Substitutions in an antibody Fv modelled against a Mesorhizobium DUF982 protein

The target was a DUF982 domain-containing protein from Mesorhizobium, with the sequence: MTLVRPADGVSPGATRDGGAAMDEAWFSRPVPVANGISGEINNVLNANQAIDLLTKHWRGAGSQKHKTALRACRQAMNGGIAADLARDALIDAAREAHMLVE

The starting heavy (HC) and light (LC) variable domains, each numbered sequentially, were: VH: EVQLVESGGGLVQPGGSLRLSCAASGFSLSLYAIHWVRQAPGKGLEWVARINTNRGRTNYADSVKGRFTISADTSKNTAYLQMNSLRAEDTAVYYCARFQFDSSLTPSFYWGQGTLVTVSS VL: DIQMTQSPSSLSASVGDRVTITCRASQDIYDFLAWYQQKPGKAPKLLIYSADSLESGVPSRFSGSGSGTDFTLTISSLQPEDFATYYCQQNYSSPVTFGQGTKVEIK

Predicted complex (target, then binder):
Amino acid sequence: MTLVRPADGVSPGATRDGGAAMDEAWFSRPVPVANGISGEINNVLNANQAIDLLTKHWRGAGSQKHKTALRACRQAMNGGIAADLARDALIDAAREAHMLVE
Amino acid sequence: EVQLVESGGGLVQPGGSLRLSCAASGFSLSLYAIHWVRQAPGKGLEWVARINTNRGRTNYADSVKGRFTISADTSKNTAYLQMNSLRAEDTAVYYCARFQFDSSLTPSFYWGQGTLVTVSS
Amino acid sequence: DIQMTQSPSSLSASVGDRVTITCRASQDIYDFLAWYQQKPGKAPKLLIYSADSLESGVPSRFSGSGSGTDFTLTISSLQPEDFATYYCQQNYSSPVTFGQGTKVEIK
Repeated sequence: MTLVRPADGVSPGATRDGGAAMDEAWFSRPVPVANGISGEINNVLNANQAIDLLTKHWRGAGSQKHKTALRACRQAMNGGIAADLARDALIDAAREAHMLVE
Repeated sequence: EVQLVESGGGLVQPGGSLRLSCAASGFSLSLYAIHWVRQAPGKGLEWVARINTNRGRTNYADSVKGRFTISADTSKNTAYLQMNSLRAEDTAVYYCARFQFDSSLTPSFYWGQGTLVTVSS
Repeated sequence: DIQMTQSPSSLSASVGDRVTITCRASQDIYDFLAWYQQKPGKAPKLLIYSADSLESGVPSRFSGSGSGTDFTLTISSLQPEDFATYYCQQNYSSPVTFGQGTKVEIK
């Protein structure tokens, strides 16, 4: 399924939600992550999807890189940092957890 | 080294205008939001405005909406606070600040030293 | 907006006392909570970030705890240089908001 990325430039009062319209949290490139149980590859497209993965199905939850990735993704969603900084943190955590598809 | 340096404060009459600058070094404004926070003499800290340059988003405290405008010039790595229709209650030290992680994965928060704005007749 | 409520508004304590200051958020802010020390005429100085992480160069007598909505700053053995006003700050959502401050005075 292909998600439609909203245009740059954000209207005043835009809300954060879990839908495809998360303006501030889209990665410039997907992060391919293997599910720790099924082995299914999920292309993580934005910080909201990353938070879902980091909180629900993470191998080795609670490590420093896991905590950093979760914190960075949450800040990207609230507009505090660029989404690709959160993408970098997710990649580091996924590599540590042996979930990153190289 | 991350540094934030405010300038442009001074004495201004009620109804007047003033523009504050926040020169950033050690990081890019294109990657991090910048905030203005003020503190009236003897009072607590009050958030004023935020700009997120990579999405073009700005946010303002209700007390300043319609009078203050935050902006940034990423080529100069500088944020600005244009203050119009100034009132006595706008008298404060104005700080610019960054409240987010840096790329080193160690969260740290940075404040400038502040610039005083005095609004009086 | 997320309201931050600090208590107490002021306290007096002796050198060597254990001091606790609390901060409550009006909604879940996870661990996006910072503590600052501010002395008169100076910019706020970061003590604690991410609720419990000590900023570099801050004495180990300072510690933070809590998550979600309830947070505590502790000074394990108060020193004369700890006279100041302390602020909590949430940085989870816009607008960033601060507690009203706690003034710590030595008896």

All structures and effects described here were predicted computationally and may differ from real binding.

In round 1, HC L31S was expected to hurt. The CDR-H1 leucine had formed a backbone-to-backbone hydrogen bond with target A82, and the serine variant could not be placed reliably. Serine retains those backbone groups, so the leucine side chain may have helped position the loop. The starting sequence remained the working design.

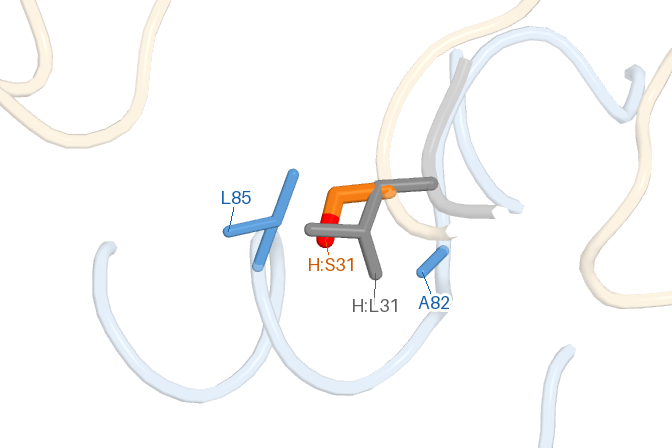
HC L31S near target A82 and L85, with the old side chain gray, the new one orange and target residues blue. Only one of the repeated predictions is pictured each time, with dashes for its possible hydrogen bonds; the description keeps to bonds found in a majority of the models.

Round 2 combined HC Y32K and HC F101M, which were expected to hurt badly and were discarded. Y32 in CDR-H1 had rested against target I81 and L85, while F101 in CDR-H3 lay against target R71 and hydrogen-bonded through its backbone to Q75. No dependable complex emerged. Lysine suits a hydrophobic patch poorly, but the two effects could not be separated.

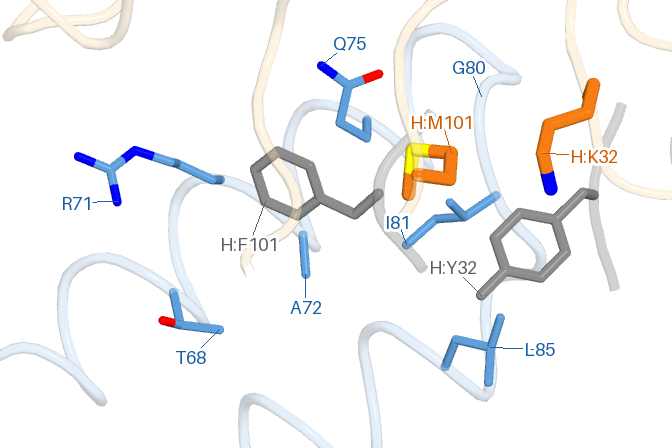
HC Y32K and F101M with target residues including R71, Q75, I81 and L85.

LC S50E, in round 3, was expected to hurt and was not kept. The CDR-L2 serine had hydrogen-bonded to target R71. Glutamate might seem a natural partner for arginine, yet the variant's placement was uncertain, leaving the cause unresolved.

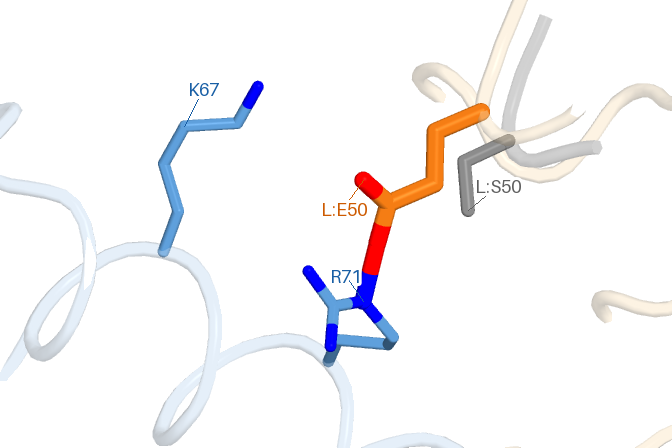
LC S50E beside target K67 and R71.

Round 4 tested LC F32W, which was expected to hurt severely and was rejected. The CDR-L1 phenylalanine had sat against target R71, R74 and Q75. Tryptophan yielded no reliable arrangement, possibly because its larger ring did not fit among these helix residues.

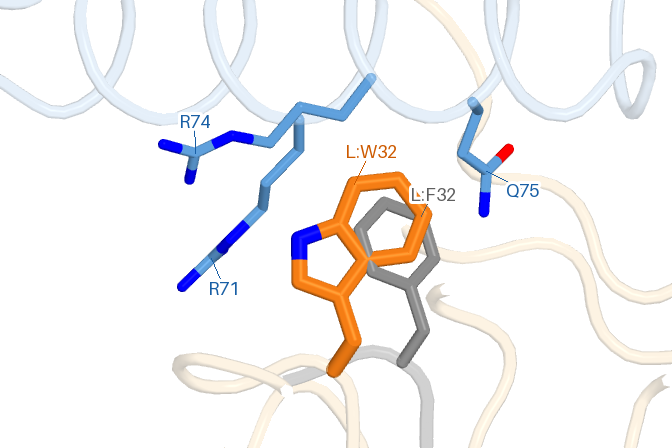
LC F32W with target R71, R74 and Q75.

HC N54R made little predicted difference in round 5 and was set aside. Arginine at this CDR-H2 position touched target A82, as asparagine had, without gaining a charged partner. The Fv moved, and HC F101 lost its backbone hydrogen bond to target Q75.

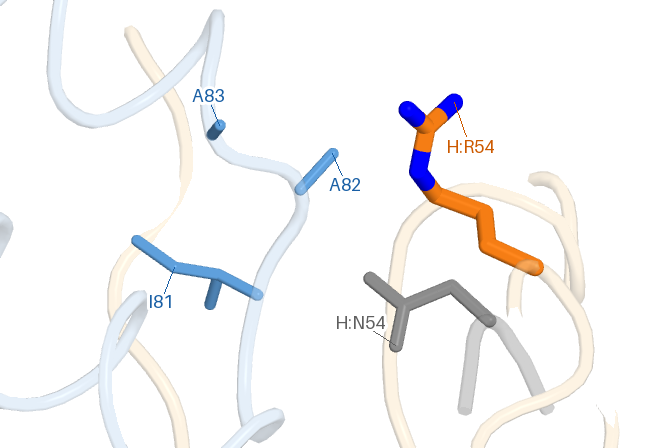
HC N54R near target I81, A82 and A83.

In round 6, HC N52S was expected to help greatly and entered the working design. Serine kept the CDR-H2 contact with target G79 but gave up asparagine's hydrogen bond to its backbone. As the Fv repositioned, HC T53 gained hydrogen bonds to the backbone of target G79 and I81, while HC N54 and R55 lost contact with target A82 and D23, respectively. The smaller side chain probably let the two loops meet more closely.

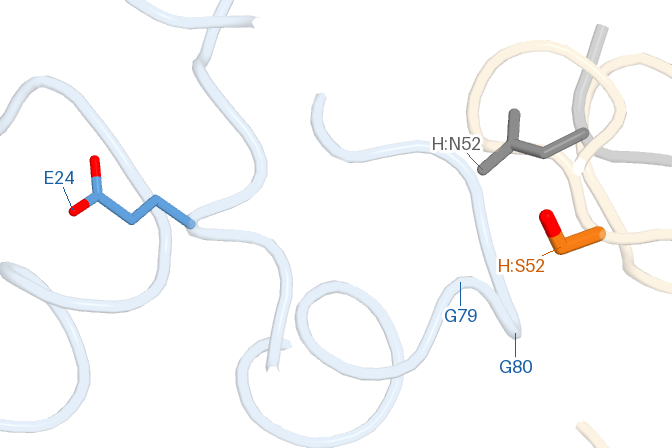
HC N52S with target E24, G79 and G80.

Round 7 paired HC L105G with LC F32L; the expected effect was neutral, and neither was retained. CDR-H3 position 105 only grazed the target before and after. LC L32 kept contact with target R71 but not R74 or Q75. In the altered orientation, LC D31 lost its salt bridge to target R71 and HC S103 reached target L85, changes that may have offset each other.

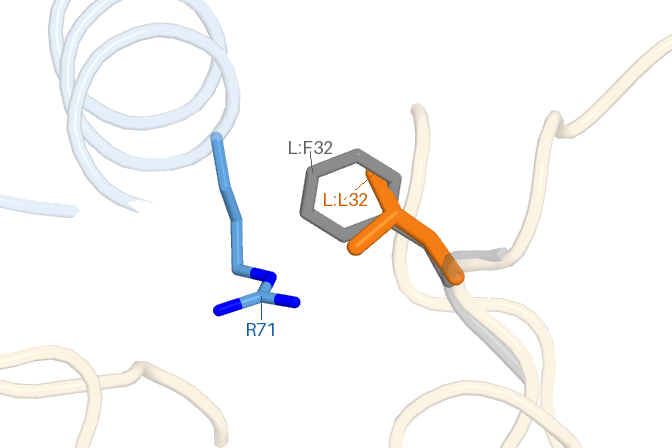
LC F32L beside target R71, with the old binder superimposed on the new pose.

HC N59W was expected to hurt in round 8 and was dropped. Neither residue at this CDR-H2 position contacted the target consistently, and HC R50 even gained a hydrogen bond to the backbone of target G79. The contacts did not explain the decline.

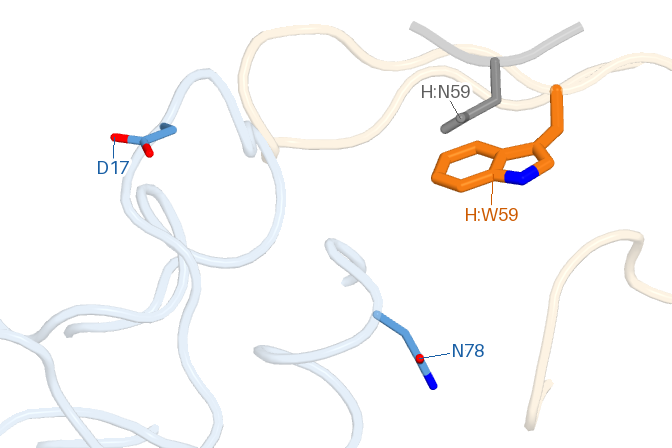
HC N59W near target D17 and N78.

Round 9 introduced HC Y32F and HC S52R, a pair expected to hurt considerably and not adopted. Y32 had covered target I81 and L85, and S52 had adjoined G79; the variant had no trustworthy placement. A long arginine could have crowded the site where serine had been favored, although this round alone could not assign the cause.

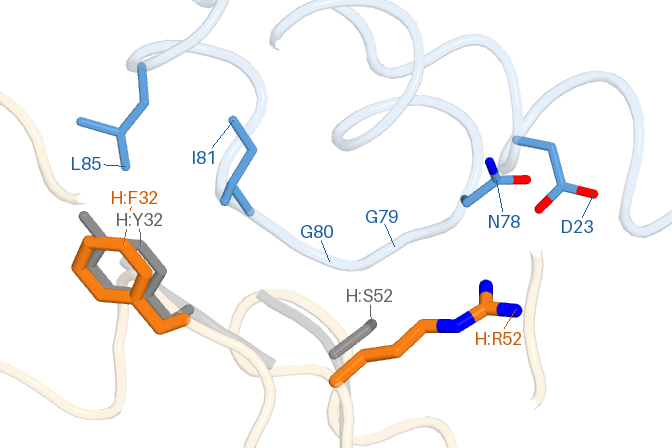
HC Y32F and S52R with target residues including G79, G80, I81 and L85.

In round 10, LC D31T was expected to hurt sharply and was rejected. The CDR-L1 aspartate had formed a salt bridge with target R71, which neutral threonine cannot do. The complex became uncertain, suggesting that this charge pair helped anchor the LC.

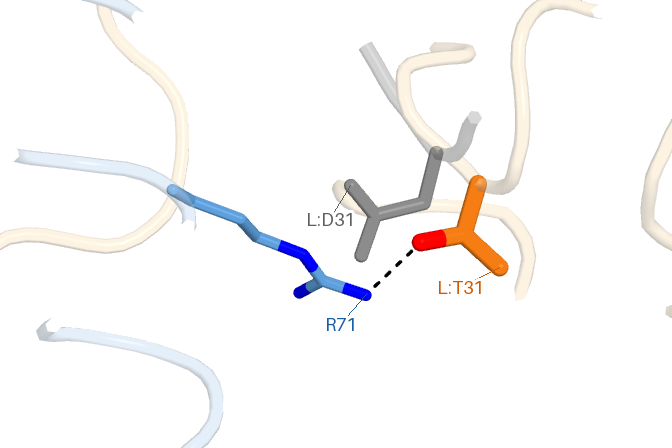
LC D31T beside target R71.

Round 11 examined HC Y32F alone, which was expected neither to help nor to hurt and was not retained. Despite some movement of the Fv, phenylalanine covered target I81 and L85 as tyrosine had, so the hydroxyl appeared dispensable. This pointed to HC S52R as the main liability in round 9.

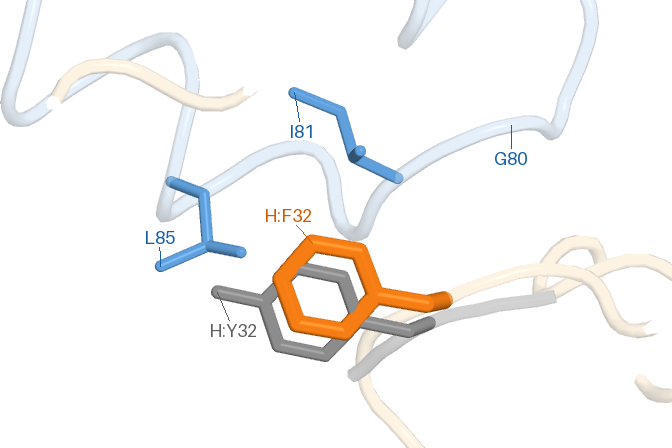
HC Y32F with target G80, I81 and L85.

HC Y32H, in round 12, was expected to hurt, and tyrosine stayed. Histidine only brushed target G80, I81 and L85. Its smaller, more polar ring probably covered the hydrophobic patch less well than tyrosine or phenylalanine.

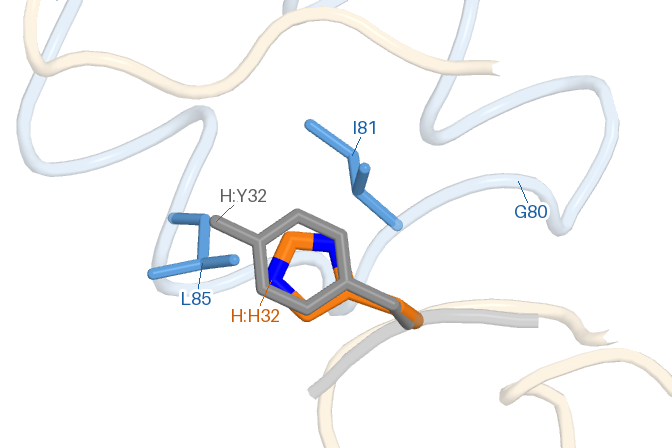
HC Y32H with target G80, I81 and L85.

In round 13, LC F32E was expected to help and joined the working design. Glutamate still lay against target R71 and formed a salt bridge with R74, although contact with Q75 disappeared, as did a hydrogen bond between HC N54 and target D23. Beside these arginines, a negative charge appeared more useful than the hydrophobic side chains tried.

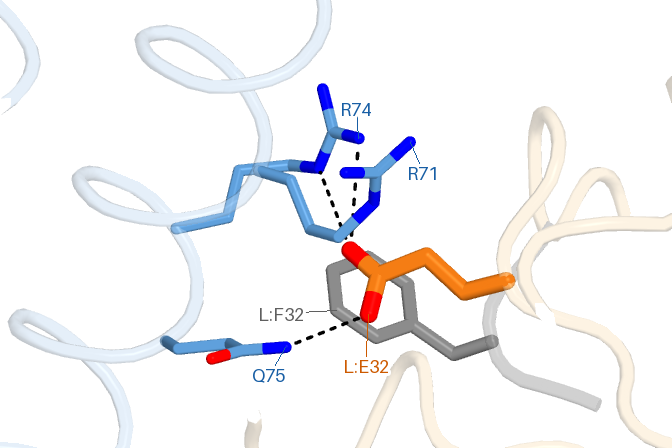
LC F32E with target R71, R74 and Q75.

Round 14 combined HC F101A with LC P95L; together they were expected to help, and both were carried forward. Alanine gave up phenylalanine's contact with target R71 and only skimmed I81. In CDR-L3, leucine lightly reached target G19 and A20, where proline had made no lasting contact. Target D23 gained a hydrogen bond from HC N54 and a salt bridge with HC R57. Better engagement of this target loop may have explained the gain, but neither substitution was tested alone.

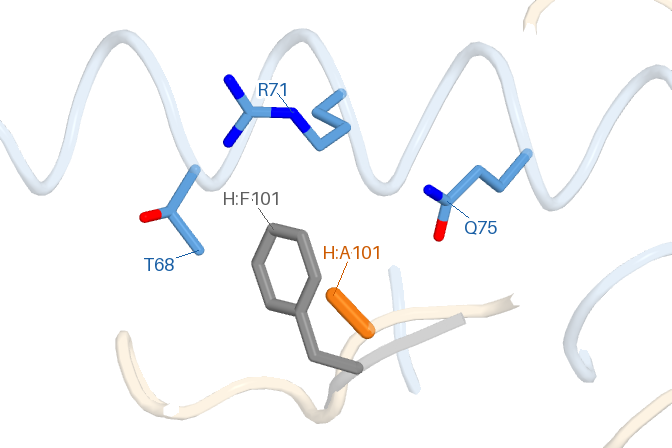
HC F101A near target T68, R71 and Q75.

LC Y30H and LC D31R were expected to hurt in round 15 and were discarded. Histidine preserved tyrosine's CDR-L1 contact with target R74. Arginine, however, lost the salt bridge to target R71 and put a positive charge near target K67. The charge reversal seemed the likelier cause, consistent with round 10.

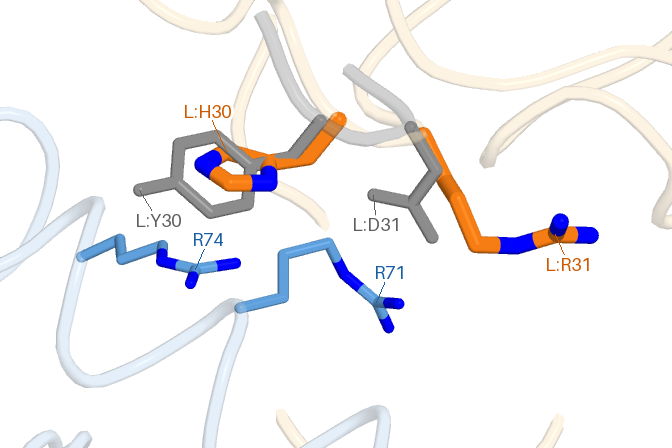
LC Y30H and D31R with target R71 and R74.

In round 16, LC N91F and LC S94P, both in CDR-L3, were expected to help and were added to the working design. Position 91 exchanged a faint contact with target Q75 for one with R71. Proline kept serine's contact with target N78 and also met D17 and A20. HC R50 gained a hydrogen bond to target N78, and HC N54 switched from target D23 to the backbone of A21 and M77. Hydrogen bonds from LC S50 to target R71 and from LC Y92 to target N78 were lost. Proline's ring may have fitted the target loops better, though the credit belonged to the pair.

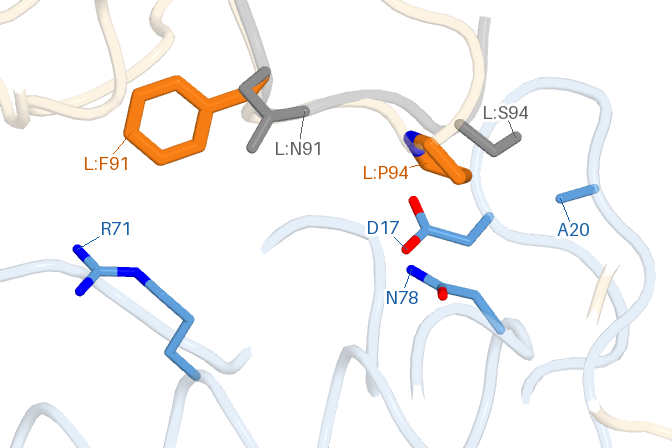
LC N91F and S94P with target D17, A20, R71 and N78, with the old binder superimposed on the new pose.

Round 17 tested HC N59Y with LC D31V, which were expected to hurt markedly and were rejected. N59 by then hydrogen-bonded to the backbone of target G19, and D31 paired with target R71; neither replacement held a steady contact. The Fv moved, and HC N54 left target A21, M77 and G79 for D23, while HC R50 gained a hydrogen bond to G79. Either lost polar interaction could have contributed.

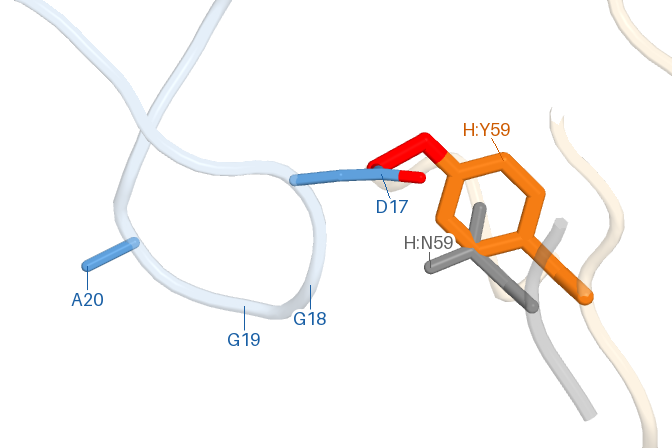
HC N59Y near target D17, G18, G19 and A20.

The best design came from round 16 and carried HC N52S and F101A with LC F32E, N91F, S94P and P95L. Its interface was modelled confidently, and it was predicted to be far better than the start. Its sequence was: VH: EVQLVESGGGLVQPGGSLRLSCAASGFSLSLYAIHWVRQAPGKGLEWVARISTNRGRTNYADSVKGRFTISADTSKNTAYLQMNSLRAEDTAVYYCARFQADSSLTPSFYWGQGTLVTVSS VL: DIQMTQSPSSLSASVGDRVTITCRASQDIYDELAWYQQKPGKAPKLLIYSADSLESGVPSRFSGSGSGTDFTLTISSLQPEDFATYYCQQFYSPLVTFGQGTKVEIK

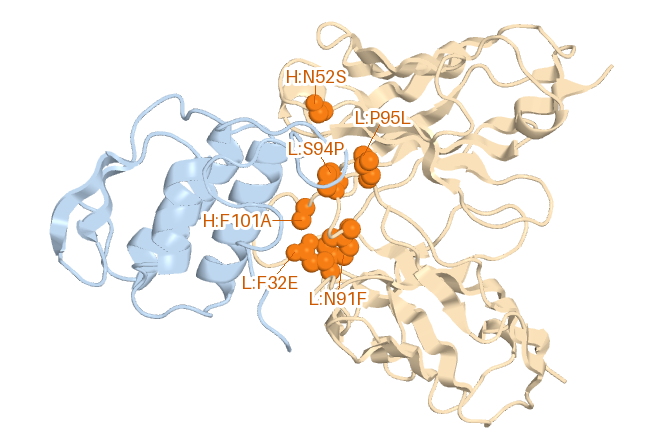
The final complex, with the target pale blue, the binder pale orange and the substituted side chains as orange spheres.

Overall, the predictions favored a close fit to the target's G79–A82 loop, with hydrogen bonds to its backbone from HC L31, A33 and T53, a small serine at HC 52, and tyrosine or phenylalanine at HC 32 over target I81 and L85. On the target helix bearing R71 and R74, they favored acidic residues at LC 31 and 32, both of which paired with R71 in the final model. The target's D17–D23 loop was met by polar HC N54, R57 and N59 and nonpolar LC P94 and L95, although the latter were introduced only alongside other substitutions.

The predictions argued against removing the charge at LC 31, placing tryptophan at LC 32, bulky residues at HC 52 or 59, histidine at HC 32 and serine at HC 31. Negative charge was not favored everywhere near target R71, since serine was preferred to glutamate at LC 50.